# Side-chain changes in a nanobody directed at an IS110-family transposase

A protein surface that mixes hydrocarbon with charge poses an awkward problem: a binder must cover the nonpolar groups without stripping water from charges that it cannot compensate. The site considered here, on an IS116/IS110/IS902 family transposase from Actinomycetota, presented such a mixture across helices and adjoining loops.

Target sequence: MAESSTTLTELHGIGDLLAAKILTRTAGVGRFRSEAAFASYCGVAPLEVSSGDVKRHRLSRAGDRQLNSALHVMAITQIRHPTPGQAYYQRKRAEGKGHKEALRCLKRRLADVVYRTMLRDRDPSLIAPA

Starting nanobody (VHH) sequence: QVQLQESGGGLVQAGGSLTLSCAVSGLISSIYNMGWFRQAPGKEREFVAAIDLVFDTPYYTDSVKGRFTISRDNAKNTVFLQMNSLKPEDTAVYYCAATTRFSFYWSTSESDYDYWGQGTQVTVSS

The predicted pose of the binder on its target:
């Protein structure tokens, strides 16, 4: 049996410390039903509601501030270097999006990458041939 | 598991155009990159183009830049290779390939691609 090491560190912008934070704060990727659910938990989905009827317990558990911060660090690192994220960000800017919107687009896609990577690490059958 | 099926090959005159398609089935959510390789008779298979399915960023070998365009249909899990200004040198069997490894956004090495289609023949006559 191979050890339970993560491949998150193979992703641009994720070093050992950030990978450990992501794994710890996720507390098992299997608890999320979808990429959208994980992105929402990370606070990078296109959420239009942020107040109003949100209950105190639900608001305190609505997302994870450390996961949000981790994705932000990852995104900024990618933008500053010749990475897939920089290319994507620059394309969104060329399409007319402002910095903030382009960065949000990038973070949303990076959340999907992080989610898929953790799924693959946990259950190789999701990515392996039969 | 992932299965790939190419289509759209055929015979075309030099200067003409052709569109190749690669239909993807199976566990598509685990694919990070798709690419096209080609193999001319008596030669090794060579990289043509790839697209990053996370960001939709295209990449090309130098000999096809400006003539070929790789793209994706978001709705149908299909990747396309639009080939314009075709030359006899483009004659080859074209293979669609995919990888589930996200260590870099694309690779020119065929050993980095886990899944392959059967190939479709493209013949460019002068």
């Amino acid at each position: 049996m191979a050890e339970s090491s993560t491949t998150l560190t193979e992703l641009h912008g994720i070093g050992d410390l950030l990978a450990a934070k992501i794994l710890t704060r996720t507390a098992g990727v299997g608890r999320f039903r979808s990429e959208a659910a994980f992105a929402s938990y990370c606070g990078v989905a296109p959420l239009e509601v942020s107040s109003g009827d949100v209950k105190r317990h639900r608001l305190s558990r609505a997302g994870d501030r450390q996961l949000n911060s981790a994705l932000h660090v990852m995104a900024i690192t990618q933008i500053r270097h010749p990475t897939p994220g920089q290319a994507y960000y620059q394309r969104k800017r060329a399409e007319g999006k402002g910095h903030k919107e382009a960065l949000r687009c990038l973070k949303r896609r990076l959340a999907d990458v992080v989610y898929r990577t953790m799924l693959r690490d946990r259950d190789p059958s999701l990515i392996a041939p039969a | 598991q992932v299965q790939l099926q190419e289509s759209g090959g055929g015979l075309v005159q030099a200067g003409g155009s052709l569109t190749l398609s690669c239909a993807v089935s199976g566990l598509i959510s685990s694919i990070y990159n798709m690419g096209w390789f080609r193999q001319a008779p008596g030669k090794e298979r060579e990289f043509v183009a790839a697209i990053d399915l996370v960001f939709d960023t295209p990449y090309y070998t130098d000999s096809v830049k400006g003539r070929f365009t790789i793209s994706r249909d978001n709705a149908k899990n299909t990747v396309f290779l639009q080939m314009n200004s075709l030359k006899p040198e483009d004659t080859a069997v074209y293979y669609c390939a995919a990888t589930t490894r996200f260590s870099f956004y694309w690779s020119t090495s065929e050993s980095d691609y886990d899944y392959w289609g059967q190939g479709t023949q493209v013949t460019v006559s002068s």

All structures and effects described here were predicted by a structural model, and none was verified by experiment.

In the starting complex, all three binding loops (CDR1, CDR2 and CDR3) reached the target. Binder Phe55 lay among target Pro84, Gly85, Tyr88, Leu106, Arg109 and Leu110, while binder Phe102 rested against target Leu11 and Val113. A script chose the changes, and each mutant was built from and compared with the working design, the best sequence up to that point.

## 1. p.Val54Ile

The p.Val54Ile change left computed binding about the same and was not retained. In CDR2, valine had touched target Val113 and made a backbone hydrogen bond to Arg109. The longer isoleucine lay against target Arg109, Val113 and Arg116, but the hydrogen bond disappeared, and binder Phe102 lost contact with Val113. Gains and losses may have cancelled.

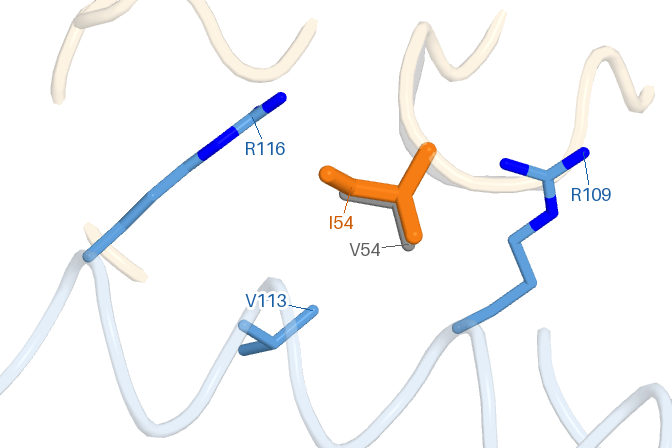
The p.Val54Ile change, with the old side chain in gray, the new one in orange and target Arg109, Val113 and Arg116 in blue. Here and below, any dashes link polar atoms that lie close in one sampled model; the description keeps to bonds found in a majority of the models.

## 2. p.Tyr115Val

The p.Tyr115Val mutant was predicted to bind about as tightly as the working design, which stayed in place. This CDR3 tyrosine had only grazed target Pro129, and valine made no persistent contact, suggesting that the ring contributed little. New contacts elsewhere, including a salt bridge from binder Asp56 to target Arg109, brought no net benefit.

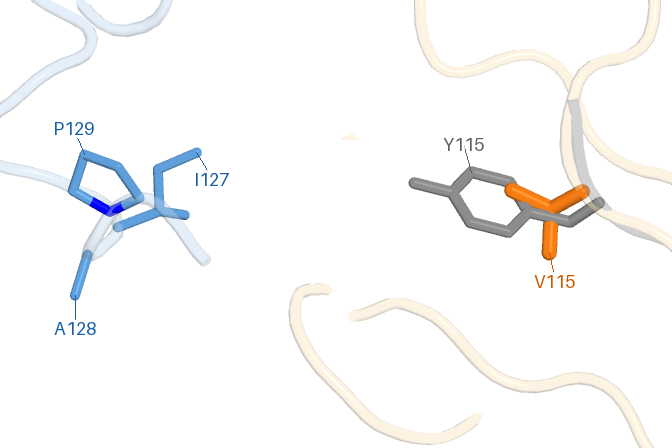
The binder's p.Tyr115Val change, with target Ile127, Ala128 and Pro129.

## 3. p.Leu27Pro, p.Tyr32Arg and p.Ser103Val

With p.Leu27Pro, p.Tyr32Arg and p.Ser103Val, computed binding went down, and the mutant was discarded. In CDR1, Leu27 had contacted target Leu126 and Tyr32 had leaned on target Arg116, while Ser103 in CDR3 had brushed target Glu10. The mutant could not be placed reliably. Proline may have distorted the loop, or arginine may have been repelled by Arg116, but neither explanation was isolated.

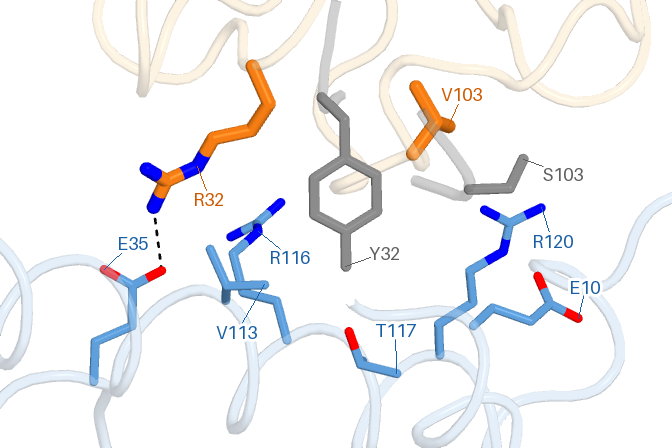
The p.Tyr32Arg and p.Ser103Val changes, with target residues including Glu10, Arg116 and Arg120.

## 4. p.Met34Ile, p.Val54Ile and p.Phe102Trp

The mutant combining p.Met34Ile, p.Val54Ile and p.Phe102Trp was predicted to bind much more tightly and became the working design. In CDR3, Trp102 kept the phenylalanine's contacts with target Leu11 and Val113 and also reached Met74, Gln78 and Leu110. Nearby, binder Phe104 gained contacts with target His12 and Thr77. Binder Ile54 lay against target Arg109 and Val113, whereas binder residue 34 had no lasting contact in either form.

Fuller coverage of a largely nonpolar patch by the larger indole ring was a plausible explanation, especially as p.Val54Ile alone had been neutral. However, an internal effect of Ile34, or cooperation among the changes, could not be excluded.

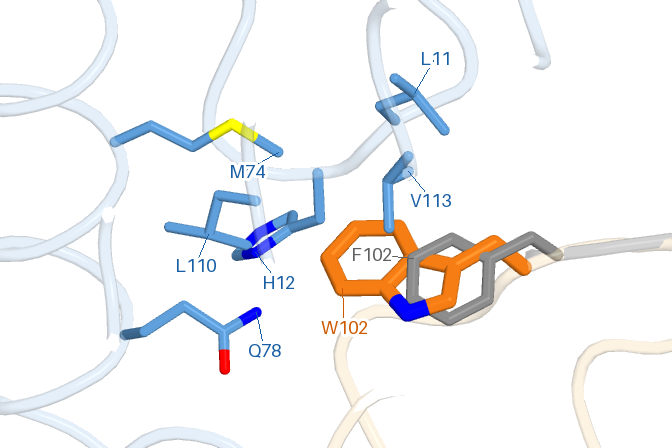
The p.Phe102Trp change, with target Leu11, His12, Met74, Gln78, Leu110 and Val113.

## 5. p.Phe55Glu and p.Thr100Leu

Computed binding went down sharply with p.Phe55Glu and p.Thr100Leu, and neither was kept. Binder Phe55 had occupied the patch around target Tyr88, Leu106 and Leu110, and the backbone of binder Thr100 had hydrogen-bonded to target Arg120. No dependable arrangement emerged for the mutant. Substituting a carboxylate for a well-surrounded aromatic ring was probably costly, although Leu100 may also have disturbed CDR3.

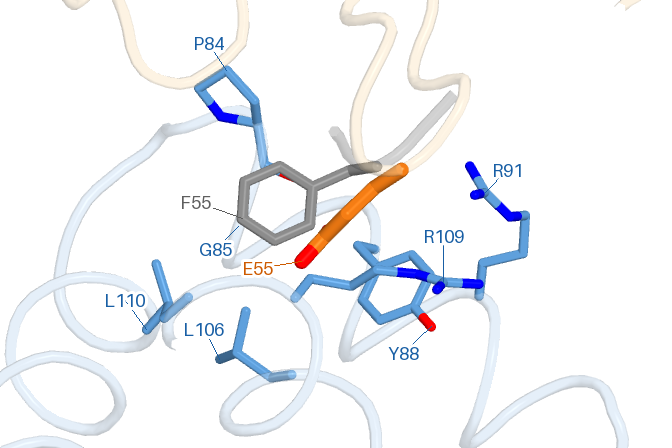
The p.Phe55Glu change laid onto the earlier design's pose, with target residues including Tyr88, Leu106, Arg109 and Leu110.

## 6. p.Trp106Lys

The p.Trp106Lys mutant was predicted to bind much more weakly, so tryptophan stayed. This CDR3 residue had rested on target Pro84, whereas lysine found no stable partner. The binder shifted: its Trp102 and Tyr105 reached Pro84, but its Phe55 lost target Leu110 and its Asp56 lost a backbone hydrogen bond to target Arg91. Aromatic faces pair well with proline rings, and this pairing probably helped to orient the nanobody.

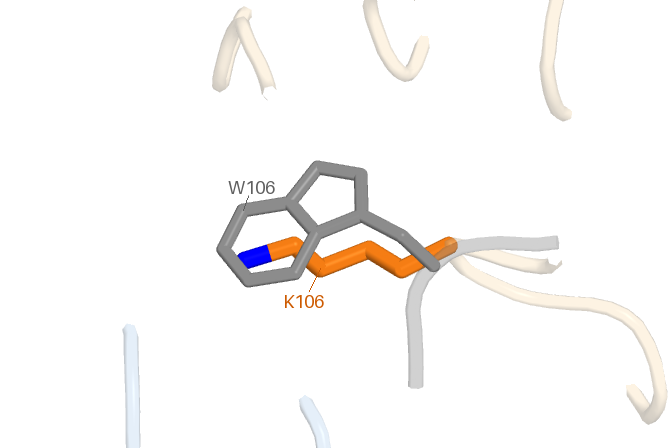
The p.Trp106Lys change, with the old binder laid onto the new pose and no target residue close enough to be drawn.

## 7. p.Pro58Ile and p.Asp114Trp

Together, p.Pro58Ile and p.Asp114Trp sent computed binding far down and were dropped. In CDR2, Pro58 had lightly touched target Arg91, and isoleucine held no contact. In CDR3, Trp114 reached target Ala128 and Pro129, where aspartate had had no regular partner. The binder moved, gaining CDR1 hydrogen bonds while its Phe55 lost target Gly85 and Leu110. Either the loss of proline's rigidity or the new peripheral contact might have unseated CDR2.

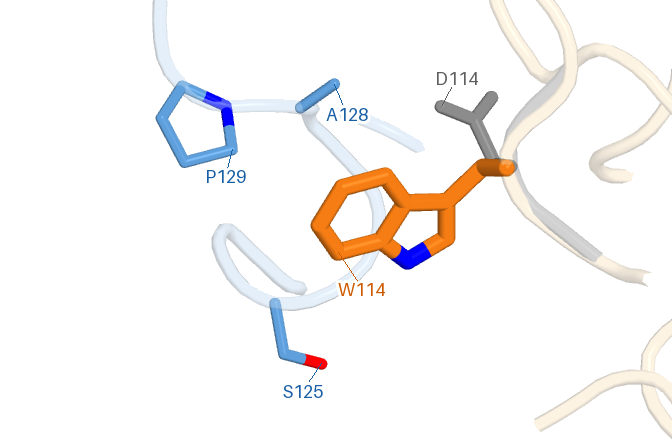
The p.Asp114Trp change, with the old binder laid onto the new pose beside target Ser125, Ala128 and Pro129.

## 8. p.Ser29Arg

With p.Ser29Arg, computed binding went up, and this mutant became the working design. The CDR1 serine had only skimmed target Arg116 and Arg120, whereas arginine formed a salt bridge with target Glu35. Its length apparently let it reach an acidic partner in an otherwise basic neighborhood. Binder Gln1 also gained contact with target Ala130.

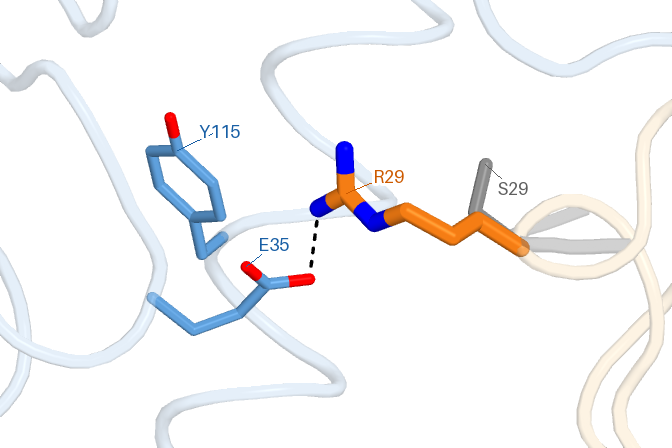
The p.Ser29Arg change, with the target's Glu35 and Tyr115.

## 9. p.Asp52Asn and p.Thr99Ala

The mutant carrying p.Asp52Asn and p.Thr99Ala was predicted to bind more tightly, and both changes were carried forward. Residue 52 in CDR2 touched target Pro84 before and after, and residue 99 in CDR3 made no sustained contact in either form. Binder Leu27 gained target Ala128, while binder Trp102 lost target Gln78 and Leu110. These contacts did not explain the improvement. Removing a charge beside the proline may have eased burial, or alanine may have altered the loop's conformation.

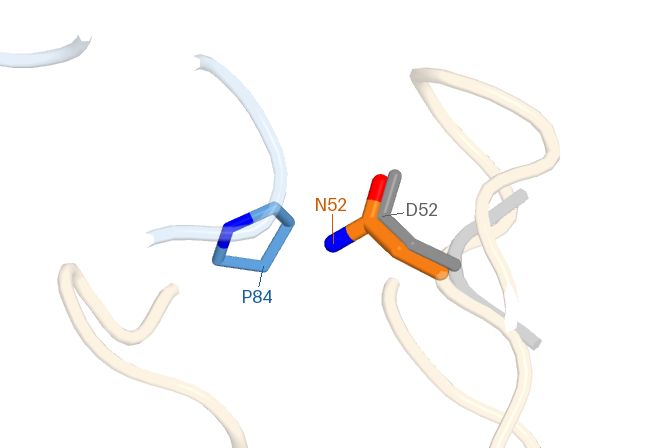
The p.Asp52Asn change, with target Pro84.

## 10. p.Ile54Glu

After p.Ile54Glu, computed binding went down, and isoleucine was retained. Glutamate preserved the contacts with target Arg109 and Val113, added a backbone hydrogen bond to Arg109 and formed salt bridges with Arg109 and Arg116. However, it also approached the like-charged target Asp112, and binder Phe104 lost target His81 and Thr83. Repulsion and the cost of dehydrating a carboxylate probably outweighed the new ion pairs.

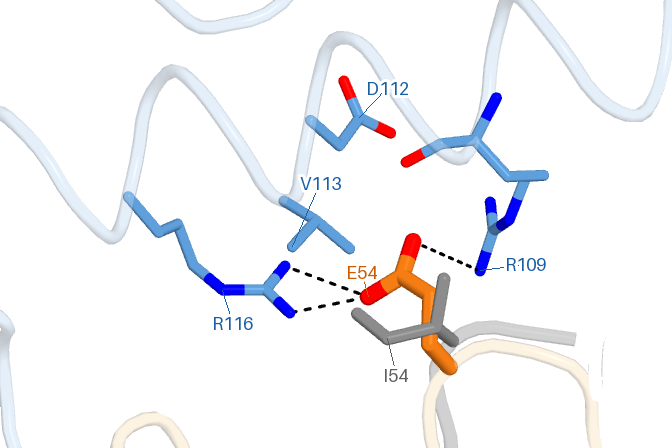
The p.Ile54Glu change, with target Arg109, Asp112, Val113 and Arg116.

## 11. p.Arg101Gly

Computed binding was essentially unchanged by p.Arg101Gly, which was not adopted. Neither residue at this CDR3 position engaged the target consistently, although binder Leu27 lost its contact with target Ala128. The arginine side chain thus appeared dispensable, despite being next to binder Trp102.

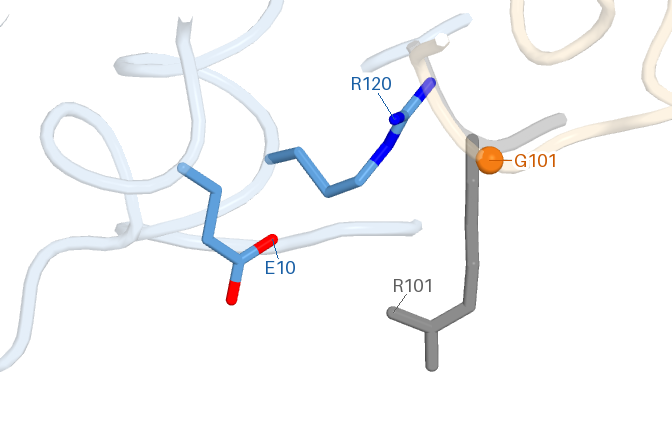
The p.Arg101Gly change, with target Glu10 and Arg120.

## 12. p.Arg29Asp and p.Ile54Trp

The mutant with p.Arg29Asp and p.Ile54Trp was predicted to bind much more weakly and was set aside. Binder residue 29 lost its salt bridge to target Glu35 and its backbone hydrogen bond to Arg116, keeping only glancing contact with Arg116 and Arg120. Binder Trp54 retained target Val113, spread onto Asp112 and Arg116, and met Arg109 through a backbone hydrogen bond. Charge reversal, excess bulk or both could have been responsible.

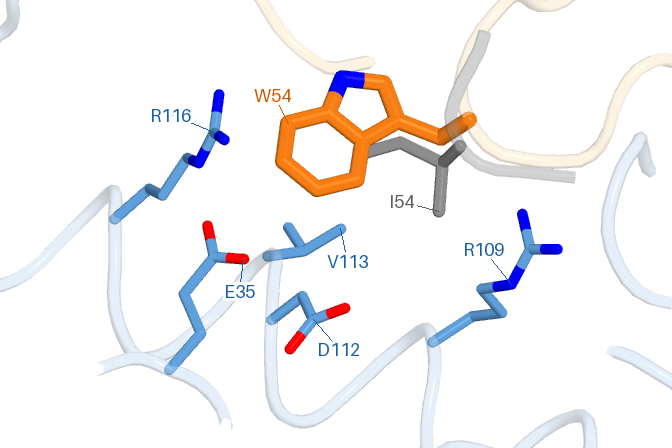
The p.Ile54Trp change, with target Glu35, Arg109, Asp112, Val113 and Arg116.

## 13. p.Asp56Ile

With p.Asp56Ile, computed binding went down steeply, so the working design stood. The backbone of this CDR2 aspartate had hydrogen-bonded to target Arg91, which isoleucine scarcely reached. Binder Trp106 also lost target Ala87, and binder Arg29 lost its hydrogen bond to target Arg116. Aspartate may have supported a turn that suited branched isoleucine poorly, while also complementing the nearby positive charge.

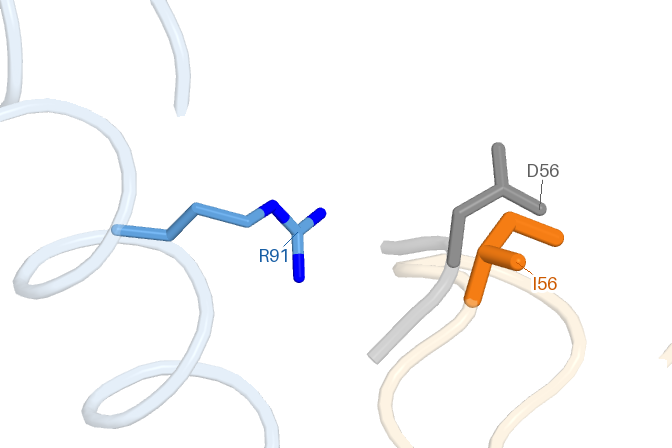
The p.Asp56Ile change, with target Arg91.

## 14. p.Tyr32Arg, p.Asn52Arg and p.Phe104Ile

Combining p.Tyr32Arg, p.Asn52Arg and p.Phe104Ile gave a mutant predicted to bind much more weakly, and it was not kept. Binder Tyr32 had loosely bordered target Arg116 and Arg120, binder Asn52 had touched target Pro84, and binder Phe104 had lain among target His12, Thr77, Gln78, His81 and Thr83. The mutant's placement was too uncertain to assign contacts. Added positive charge facing a basic surface and loss of aromatic packing were both possible causes.

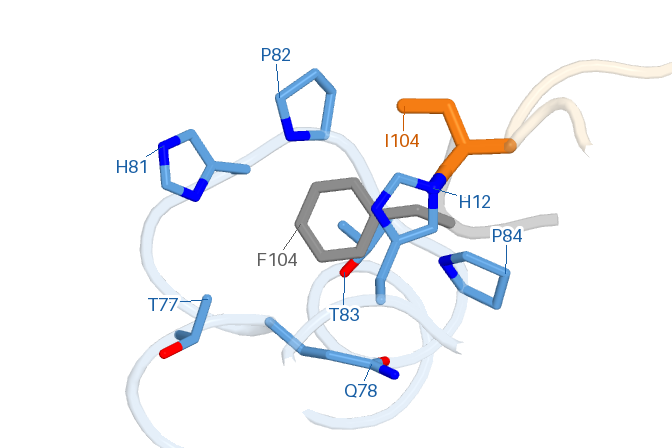
The p.Phe104Ile change, with target residues including His12, Thr77, Gln78, His81 and Thr83.

## 15. p.Arg101Ile

The p.Arg101Ile change made no appreciable difference to computed binding and was not carried forward. Arginine had lacked a stable target partner, and isoleucine merely brushed target Arg120. As with glycine, the result suggested a tolerant position.

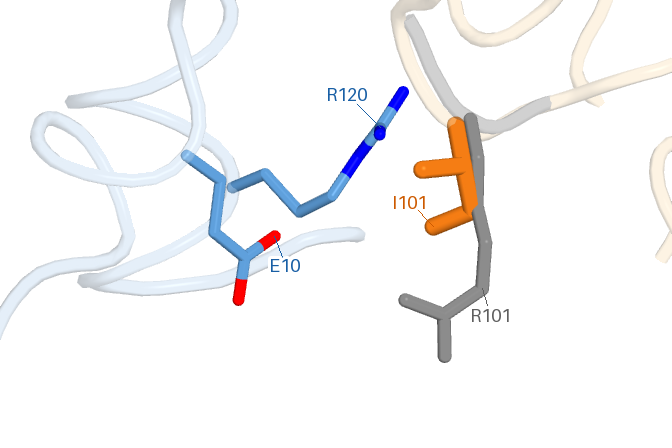
The p.Arg101Ile change, with target Glu10 and Arg120.

## Final design and preferences of the site

Mutant 9 was the best overall, carrying p.Ser29Arg, p.Met34Ile, p.Asp52Asn, p.Val54Ile, p.Thr99Ala and p.Phe102Trp. It was predicted to bind much more tightly than the starting nanobody, and its interface was modelled with confidence.

Final sequence: QVQLQESGGGLVQAGGSLTLSCAVSGLIRSIYNIGWFRQAPGKEREFVAAINLIFDTPYYTDSVKGRFTISRDNAKNTVFLQMNSLKPEDTAVYYCAAATRWSFYWSTSESDYDYWGQGTQVTVSS

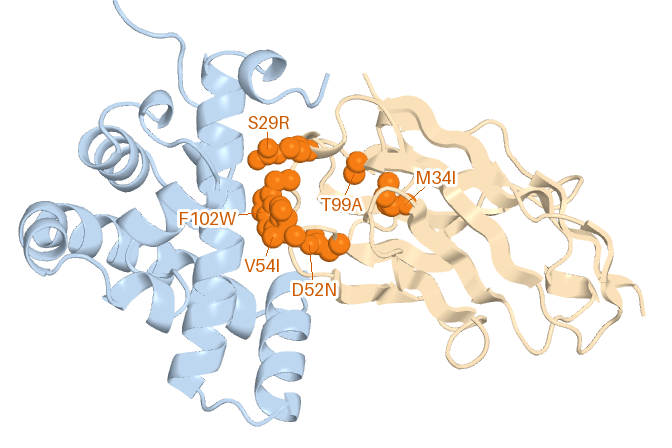
The final complex, with the target in pale blue, the binder in pale orange and side chains that differ from the start as orange spheres.

The predictions favored an aromatic core on the binder: Phe55 against the target's Tyr88 and Leu106 patch, Trp102 against target Leu11 and Val113, Phe104 beside target His12 and His81, and Tyr105 and Trp106 along the target stretch from Pro82 to Ala87. Of these, only Trp106 was tested alone. Around this core, they favored arginine at binder position 29 to reach target Glu35, aspartate at 56 beside target Arg91, and a medium-sized aliphatic residue at 54. Binder Ile34, Asn52 and Ala99 were supported only in combinations, while positions 101 and 115 tolerated the replacements tried.

The predictions disfavored lysine at binder position 106, glutamate at 54 and isoleucine at 56. Less directly, they argued against acids at 29 or 55, tryptophan at 54, and arginine at 32 or 52. Extra salt bridges or peripheral contacts did not raise computed binding in mutants where Phe55 or Phe104 lost part of its packing.